Designing a minibinder against a CRM domain-containing protein

The target is a CRM domain-containing protein from Lactobacillaceae.

Target sequence: MIIKGKKNSFLRGKAQTIKPLIQIGHEGLSDNLLDQIELQVNKNELIKISLLQNTMVDANGLIDALTEFDDQIVPVQTIGSKVVIYKKAPKIKNRKISLELEKI

Starting binder sequence: MRSRAERARAAREANRAQLARAYEQGVESLRQGMIFIYIYQLAVPTGSGDLRLVYFEIILYPDPDEDPEVKFRRGVLRVRAEYRRVRRALQ

The predicted pose of the binder on its target:
Amino acid sequence: MIIKGKKNSFLRGKAQTIKPLIQIGHEGLSDNLLDQIELQVNKNELIKISLLQNTMVDANGLIDALTEFDDQIVPVQTIGSKVVIYKKAPKIKNRKISLELEKI
Amino acid sequence: MRSRAERARAAREANRAQLARAYEQGVESLRQGMIFIYIYQLAVPTGSGDLRLVYFEIILYPDPDEDPEVKFRRGVLRVRAEYRRVRRALQ
Repeated sequence: MIIKGKKNSFLRGKAQTIKPLIQIGHEGLSDNLLDQIELQVNKNELIKISLLQNTMVDANGLIDALTEFDDQIVPVQTIGSKVVIYKKAPKIKNRKISLELEKI
Repeated sequence: MRSRAERARAAREANRAQLARAYEQGVESLRQGMIFIYIYQLAVPTGSGDLRLVYFEIILYPDPDEDPEVKFRRGVLRVRAEYRRVRRALQ
């Protein structure tokens, strides 16, 4: 799934102001890690994930695993050890950022 | 070259080092209000004397009413209990 132009710029702008929600320190990837990240992005739509140094998995590896796991996850931004992803919430009650995107 | 006892000792030391790293990061993450997710790859001795690498996981949610050090310690106790269960199963 690809988000282009003004919508992408909007998400990157919001990404600058959000705090990391999840701190990941791990020696590998697991289905439970991916499930937990999906749980949070399904609820919050835009989340920032912080990776500890010296992990077996870098930001690109995490993004590849997440997008293979759920093809509706959109990578928005990677700065240093922080990864920002977006997903339109499957439950309507959780749709906030996605509603803002529809207005752009 | 390395004996079974030497390999088991090295495994215990490596496992301890992982848990120590997670403590410092986990407590600070909880203080900052982050969900802390840490996946351990711990060495577990088998009945044959070989070591098997097994994944264990700690997931902690911040709670403003609980001391983050206490919360983390309780999470580690659960991991240690699971480690012992897996170790018994691999004997």

All structures and binding outcomes here are computer predictions, not measurements.

1. Together, the binder substitutions Arg21→Asp, Phe36→Gln, Glu57→Val and Tyr61→Gln reduce predicted affinity for the target. In the starting design, Glu57 hydrogen-bonds to target Ser30 and Asn32, Tyr61 hydrogen-bonds to target Gln36, Phe36 rests on target Gln23, and Arg21 grazes target Glu27. The mutant cannot be placed reliably on the target, and no single change can be blamed. The starting design remains the incumbent, meaning the best design so far.

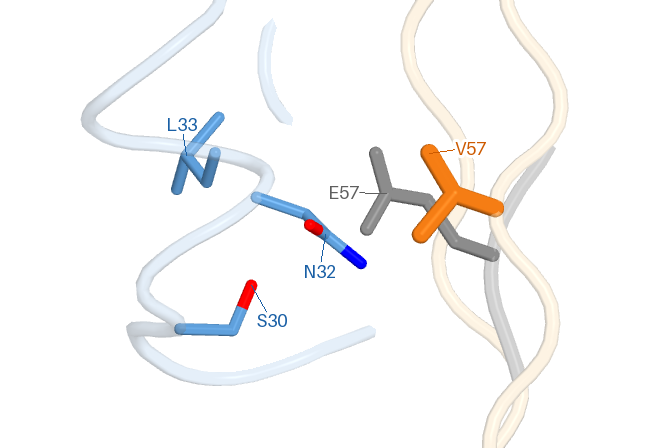
Glu57→Val beside target Ser30, Asn32 and Leu33, with the old side chain in gray, the new one in orange and target residues in blue. Only one of the repeated predictions is pictured each time, with dashes for its possible hydrogen bonds; the discussion ignores those that don't recur across predictions.

2. With Ser29→Ala, the binder is expected to bind about as tightly as the incumbent. Either residue, in the binder's first helix, lies against target Gln23, which suggests that the serine hydroxyl adds little in this design. Ser29 stays.

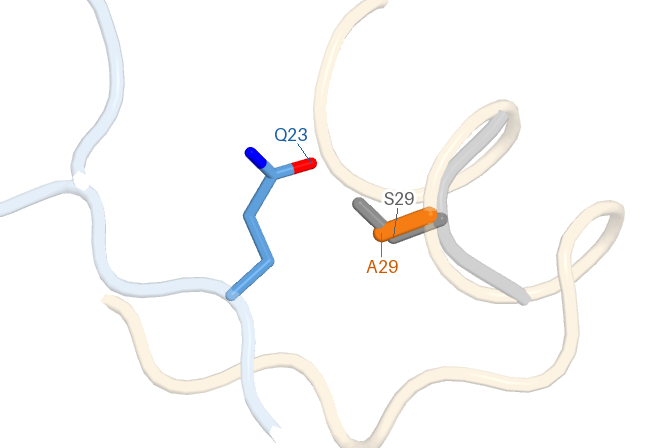
Ser29→Ala beside target Gln23.

3. For binding to the target, Ile35→Thr with Tyr38→Arg is predicted to be harmful. Both sit in the binder's first strand. Ile35 pairs its backbone with target Leu21 and Gln23 and touches target Ile22 and Gln40, while Tyr38 covers target Gly25 and Leu52. Polar or charged replacements plausibly suit this partly nonpolar surface less well, but the mutant has no dependable binding geometry to confirm it. Neither is kept.

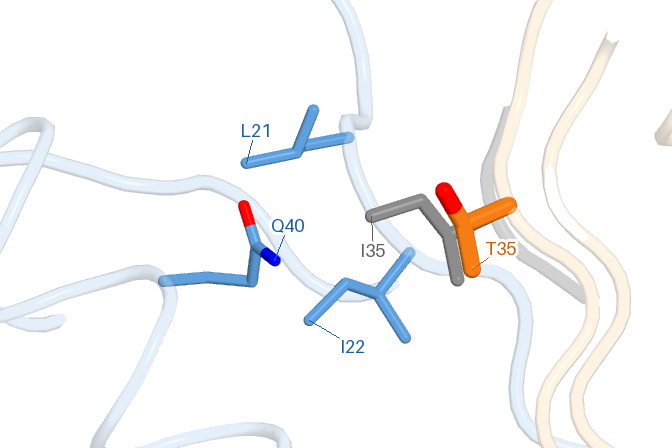
Ile35→Thr, with the mutant overlaid on the incumbent's pose, near target Leu21, Ile22 and Gln40.

4. The binder bearing Ile39→Val is predicted to engage the target more tightly than the incumbent does. Ile39, in the first strand, contacts target Leu29, Ser30 and Leu33 and makes a backbone hydrogen bond to target Glu27. Valine retains only the Leu33 contact, so the contacts do not explain the gain. Perhaps a smaller side chain that still favors a strand fits more easily. This mutant becomes the incumbent.

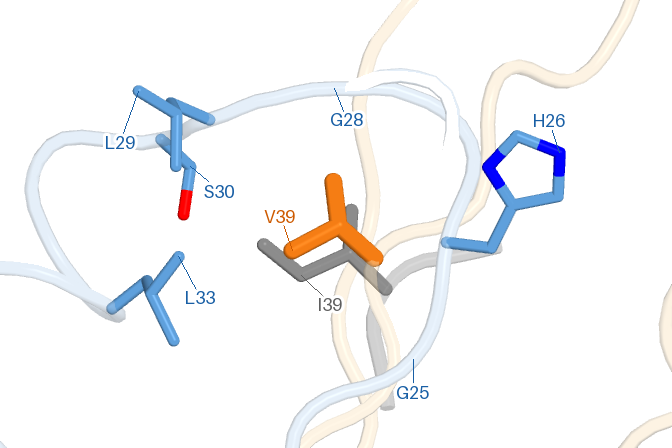
Ile39→Val among target Gly25, His26, Gly28, Leu29, Ser30 and Leu33.

5. Consider Met34→Tyr, Ile37→Ser, Val39→Tyr and Tyr55→Arg. Relative to the incumbent, predicted affinity is greatly lowered. Before the change, Met34 lies on target Pro20, Leu21 and Gln23, Ile37 and Val39 both meet target Leu33, and Tyr55 touches target Gly28. No trustworthy complex emerges for the mutant. Disrupted hydrophobic packing is a likely cause, though the four effects cannot be separated. The incumbent stands.

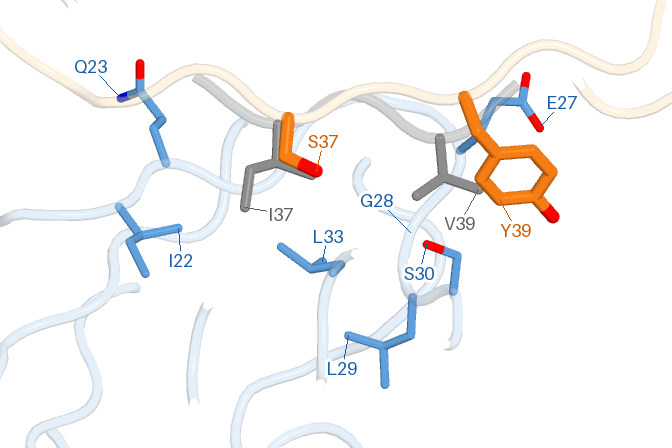
Ile37→Ser and Val39→Tyr, with target residues including Ile22, Gly28 and Leu33.

6. The Ile37→Met substitution enhances predicted affinity. This first-strand residue keeps its backbone hydrogen bonds to target Gln23 and Gly25 and its packing against target Ile22, Leu33 and Gln36, and now also reaches the target's own Ile37. The longer, flexible chain probably fills this hydrophobic patch more fully. That appears to outweigh losing the Arg21 salt bridge to target Glu27 and the Val39 contact with target Leu33. Met37 is carried forward.

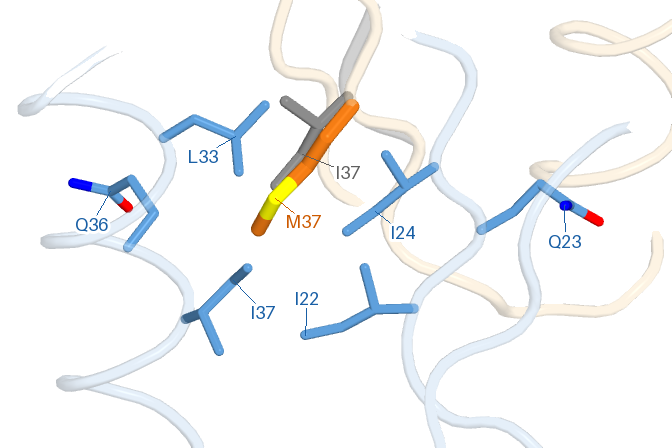
Binder Ile37→Met against target residues including Ile22, Leu33, Gln36 and Ile37.

7. With Met37→Gln, Val39→Leu, Glu57→His and Ile59→Val, the binder is expected to bind far less tightly. In the incumbent, Met37 occupies the hydrophobic patch, Val39 pairs its backbone with target Gly25 and Glu27, and Glu57 and Ile59 both meet target Asn32. The mutant's placement is uncertain. An amide in the patch and added bulk at binder position 39 may both be costly. None is kept.

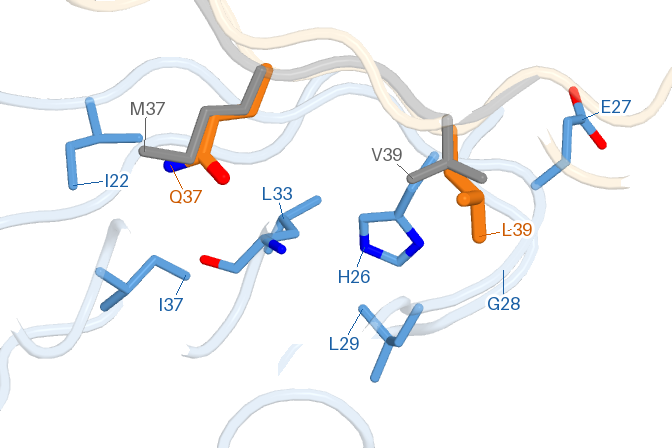
Met37→Gln and Val39→Leu, overlaid on the incumbent's pose, near target residues including Ile22, Glu27 and Leu33.

8. For binding to the target, Gln41→Arg is computed to be inconsequential. Both side chains, on the binder's first strand, lean on target Glu27. Arginine forms no salt bridge despite its complementary charge, and binder Val39 loses its backbone hydrogen bond to target Gly25. Gln41 stays.

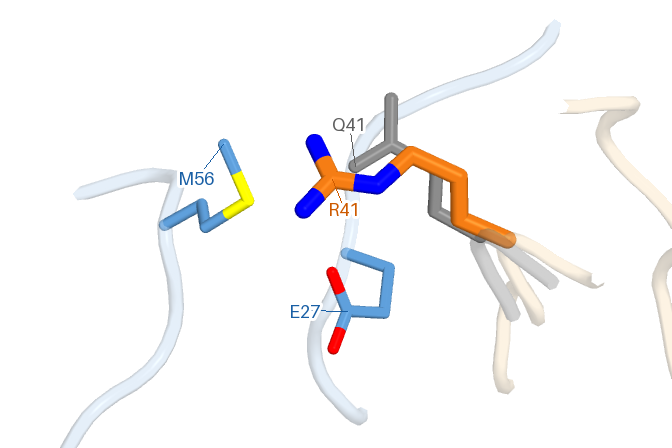
Gln41→Arg with target Glu27 and Met56.

9. The binder bearing Ser29→Tyr is predicted to engage the target much less tightly than the incumbent does. Tyrosine keeps the contact with target Gln23 and adds target Leu52, while binder Met37 gains target Ile24. These added contacts do not account for the loss. Since alanine is tolerated here, one inference is that the site has room only for a small residue. Ser29 is retained.

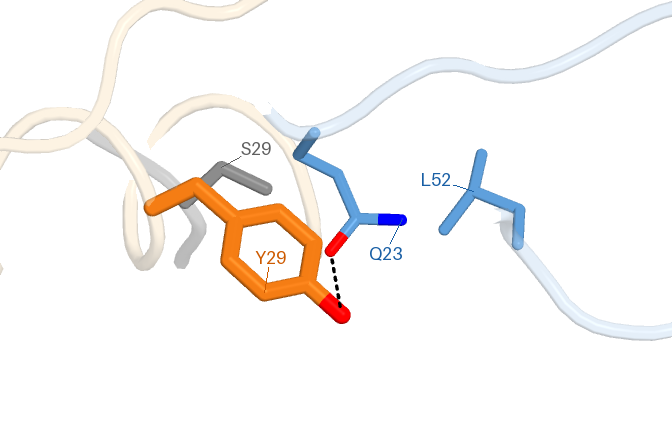
Ser29→Tyr beside target Gln23 and Leu52.

10. Consider Gln18→Lys with Glu57→Asp. Relative to the incumbent, predicted affinity is raised. Gln18, in the first helix, only brushes target Glu27, whereas lysine lies against it and forms a salt bridge. Asp57, in the second strand, preserves the hydrogen bonds to target Ser30 and Asn32 with a shorter chain. Binder Gln41 also gains a backbone hydrogen bond to target Glu27. The charge pair is an appealing explanation, but neither substitution is tested alone. Both are carried forward.

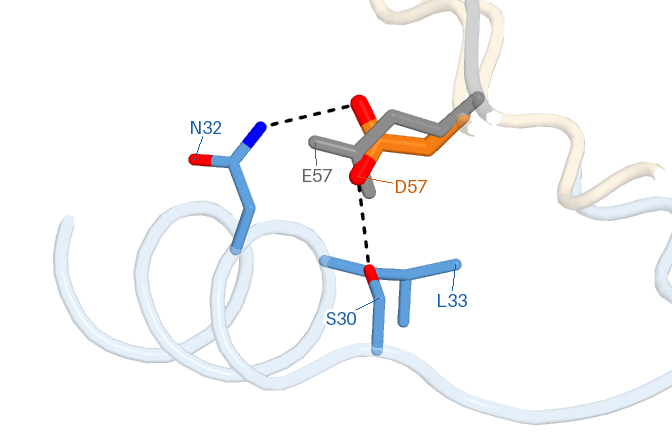
Glu57→Asp beside target Ser30, Asn32 and Leu33.

11. Together, Met37→Ile, Tyr40→Val, Tyr55→Thr and Phe72→Ala enhance predicted affinity. Isoleucine holds the backbone pairing and most of the patch but no longer reaches target Ile37. Residue 40 grazes target Glu27 either way, residue 55 gives up faint contacts with target Glu27 and Gly28, and residue 72, in the second helix, has no lasting target contact. Binder Ser29 gains a hydrogen bond to target Gln23, while binder Phe36 and Ile59 lose their packing against target Gln23 and Asn32, respectively. These shifts do not clearly explain the gain. All four substitutions enter the incumbent.

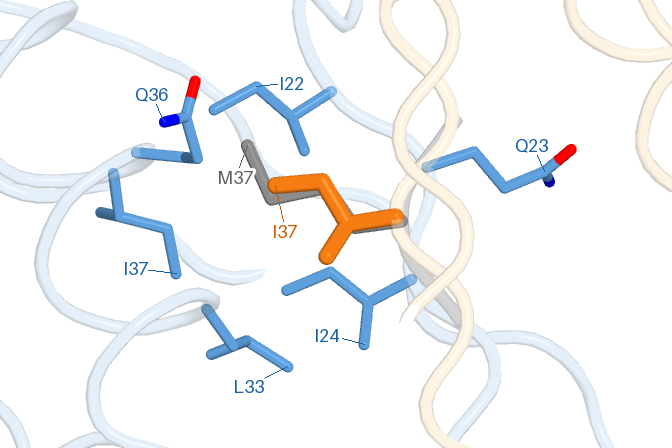
Binder Met37→Ile against target residues including Ile22, Leu33, Gln36 and Ile37.

12. With Gln41→Leu, the binder is expected to bind far less tightly. The backbone hydrogen bond to target Glu27 survives, and leucine now presses against that residue. Elsewhere, binder Phe36 regains target Gln23 and binder Tyr61 loses a hydrogen bond to target Gln40. Given that arginine is tolerated, a purely nonpolar chain may be costly because it screens the carboxylate from water without offering a polar partner. Gln41 stays.

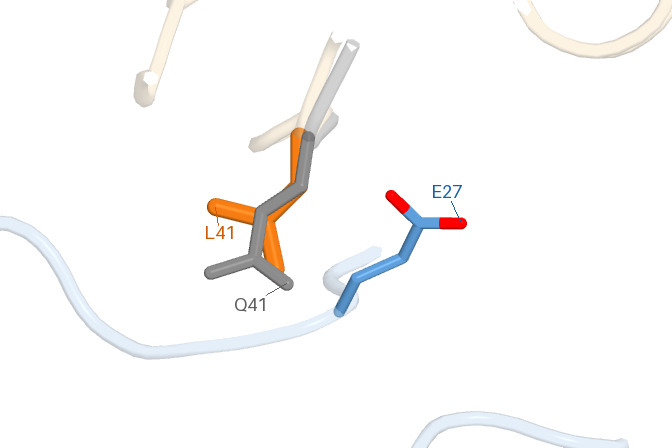
Gln41→Leu beside target Glu27.

13. For binding to the target, Arg21→Gln is predicted to make little difference. In this incumbent, the first-helix arginine has no persistent target contact, and glutamine only skims target His26. Binder Gln41 picks up packing against target Glu27. Position 21 appears peripheral here, and the incumbent is unchanged.

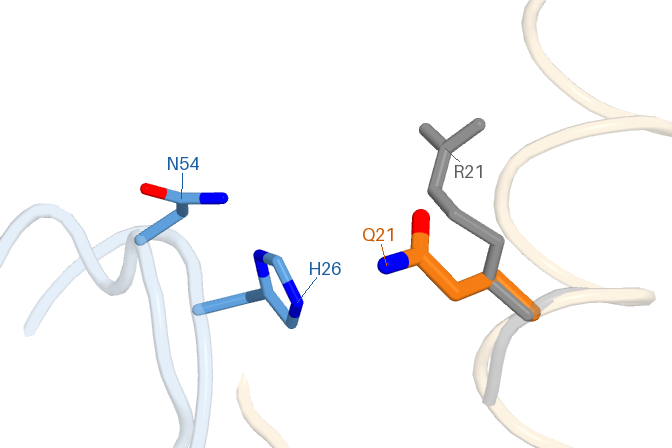
Arg21→Gln with target His26 and Asn54.

14. The binder bearing Gln41→Arg, now in a background containing Lys18, is predicted to engage the target about as tightly as the incumbent does. Arginine keeps the backbone hydrogen bond to target Glu27 and adds packing there, again without a salt bridge. Leucine makes the same contacts, which suggests that polarity is what separates the two. Gln41 is retained.

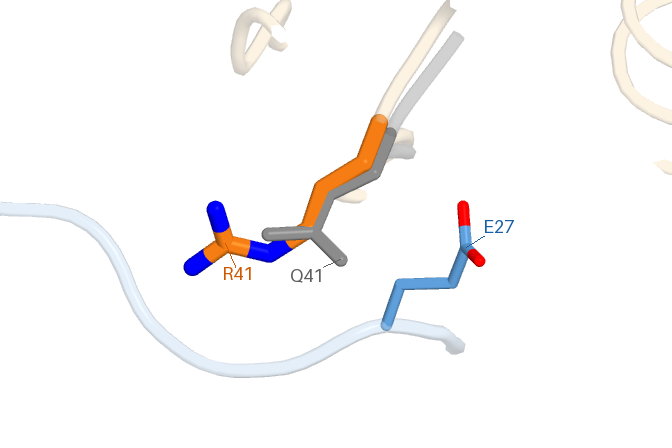
Gln41→Arg beside target Glu27.

15. Consider Gln25→Glu. Relative to the incumbent, predicted affinity is neither appreciably raised nor lowered. Both residues reach from the first helix to target Leu52. They are nearly identical in shape, so this contact probably depends more on size than on charge. Gln25 stays.

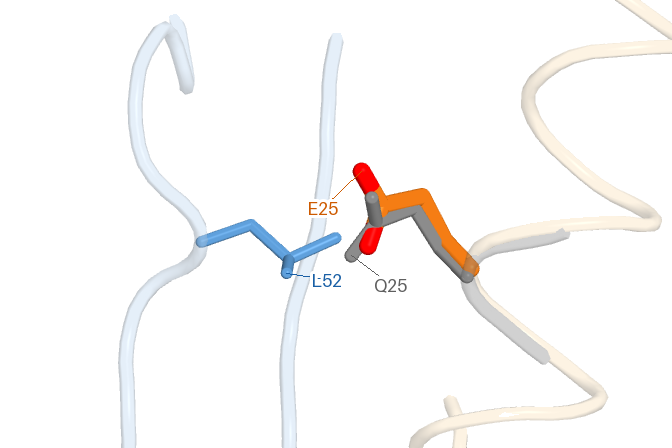
Gln25→Glu beside target Leu52.

16. The Ile37→Ser substitution sharply reduces predicted affinity. Serine keeps the backbone hydrogen bonds to target Gln23 and Gly25 but loses the packing against target Ile22, Leu33 and Gln36. Binder Ile35 also stops packing against target Leu21, and binder Tyr61 loses its hydrogen bond to target Gln40. Strand pairing seems insufficient without a nonpolar side chain to cover the patch. The binder keeps Ile37.

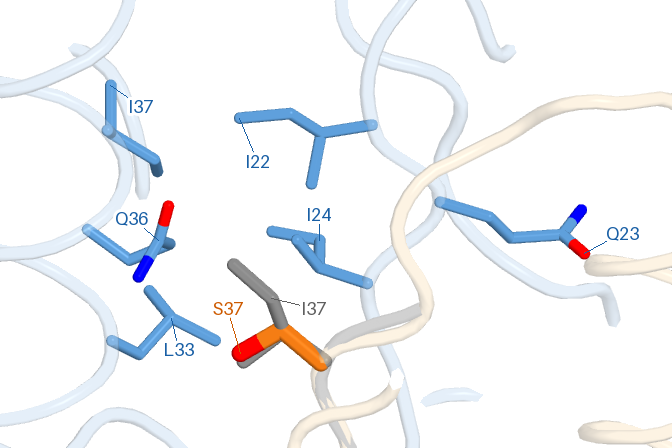
Binder Ile37→Ser facing target residues including Ile22, Leu33 and Gln36.

17. With Ile37→His and Gln41→Met, the binder is expected to bind much less tightly. Histidine retains the backbone pairing but trades target Ile22 for target Asn32, and methionine settles against target Glu27. Binder Ser29, Val39 and Ile59 lose packing against target Gln23, Gly28 and Gln36, respectively. A polar ring in the patch and a nonpolar chain beside the carboxylate both echo earlier losses, so either could contribute. Neither is kept.

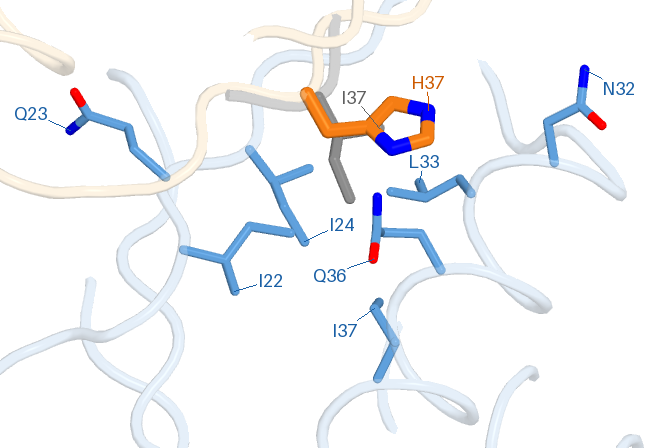
Binder Ile37→His among target residues including Ile22, Asn32, Leu33 and Gln36.

18. For binding to the target, Ile35→Leu with Ile37→Val is predicted to be harmful. Both retain their backbone hydrogen bonds, and valine touches the same target residues as isoleucine. However, Leu35 lacks the packing against target Leu21, and binder Tyr61 loses its hydrogen bond to target Gln40. Even conservative changes may loosen the fit, although the share of each is unknown. Both isoleucines stay.

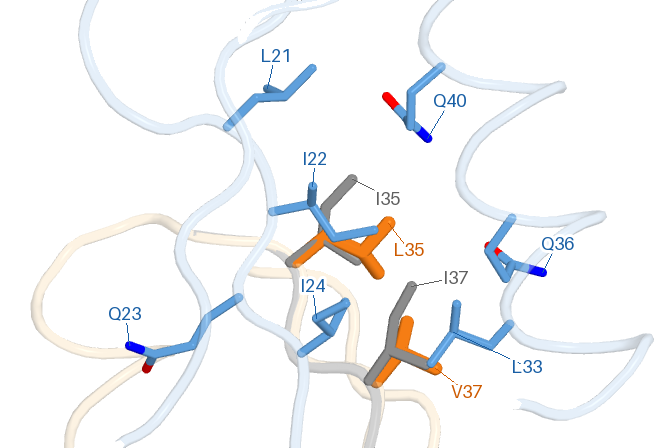
Ile37→Val and Ile35→Leu, with target residues including Leu21, Ile22, Leu33 and Gln40.

19. The binder bearing Lys18→Tyr is predicted to engage the target less tightly than the incumbent does. Tyrosine rests on target His26 and hydrogen-bonds to target Glu27, but the salt bridge is gone. Binder Gln41 exchanges its backbone hydrogen bond to that glutamate for packing, and binder Tyr61 loses its bond to target Gln40. This supports the inference that positive charge at position 18 is useful. Lys18 stays.

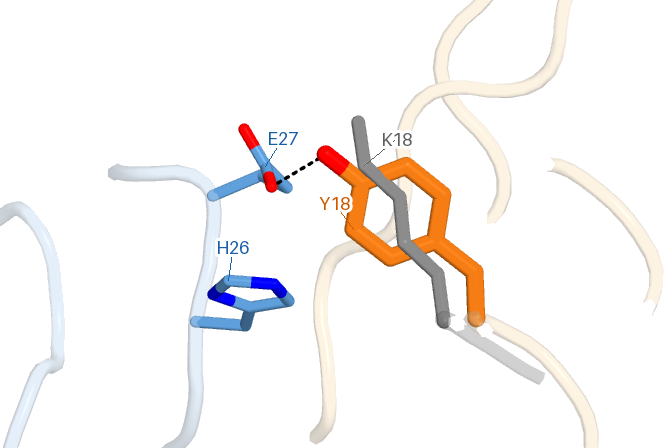
Lys18→Tyr beside target His26 and Glu27.

The best design overall is mutant 11, which has a confidently modelled interface and is predicted to bind far better than the starting design. Its net changes are Gln18→Lys, Ile39→Val, Tyr40→Val, Tyr55→Thr, Glu57→Asp and Phe72→Ala.

Final binder sequence: MRSRAERARAAREANRAKLARAYEQGVESLRQGMIFIYVVQLAVPTGSGDLRLVTFDIILYPDPDEDPEVKARRGVLRVRAEYRRVRRALQ

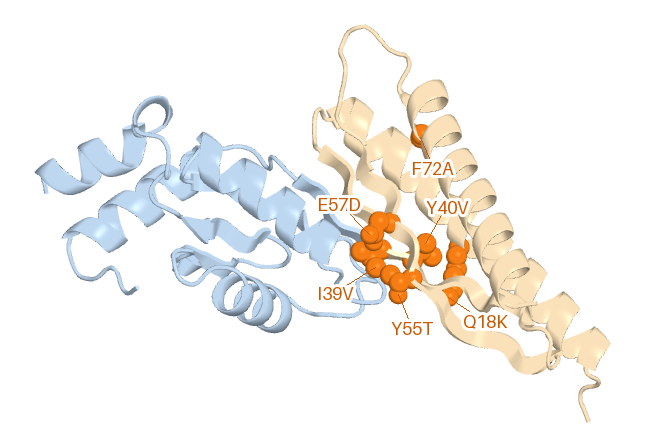
The final complex, with the target in pale blue, the binder in pale orange and side chains that differ from the start as orange spheres.

The predictions favor a binder strand that pairs, through the backbone of positions 35, 37 and 39, with the target's edge from Leu21 to Glu27. Position 37 needs a substantial hydrophobic side chain, isoleucine or methionine, against target Ile22, Leu33 and Gln36. Methionine does better in the only isolated comparison, although the best design carries isoleucine. Valine is preferred to isoleucine at 39. Binder Met34, Ile35 and Tyr38 supply further packing, though none is varied alone.

Around this core, the predictions favor lysine at binder position 18 to pair with target Glu27, a polar residue at 41, and a small one at 29. The best design also keeps an acidic residue at 57 near target Ser30, and Tyr61 hydrogen-bonded to target Gln36 and Gln40. The clearest things to avoid are a small polar residue at 37, a bulky ring at 29 and leucine at 41. The last two add contacts yet weaken predicted binding, so each new contact should be judged by its chemistry and fit.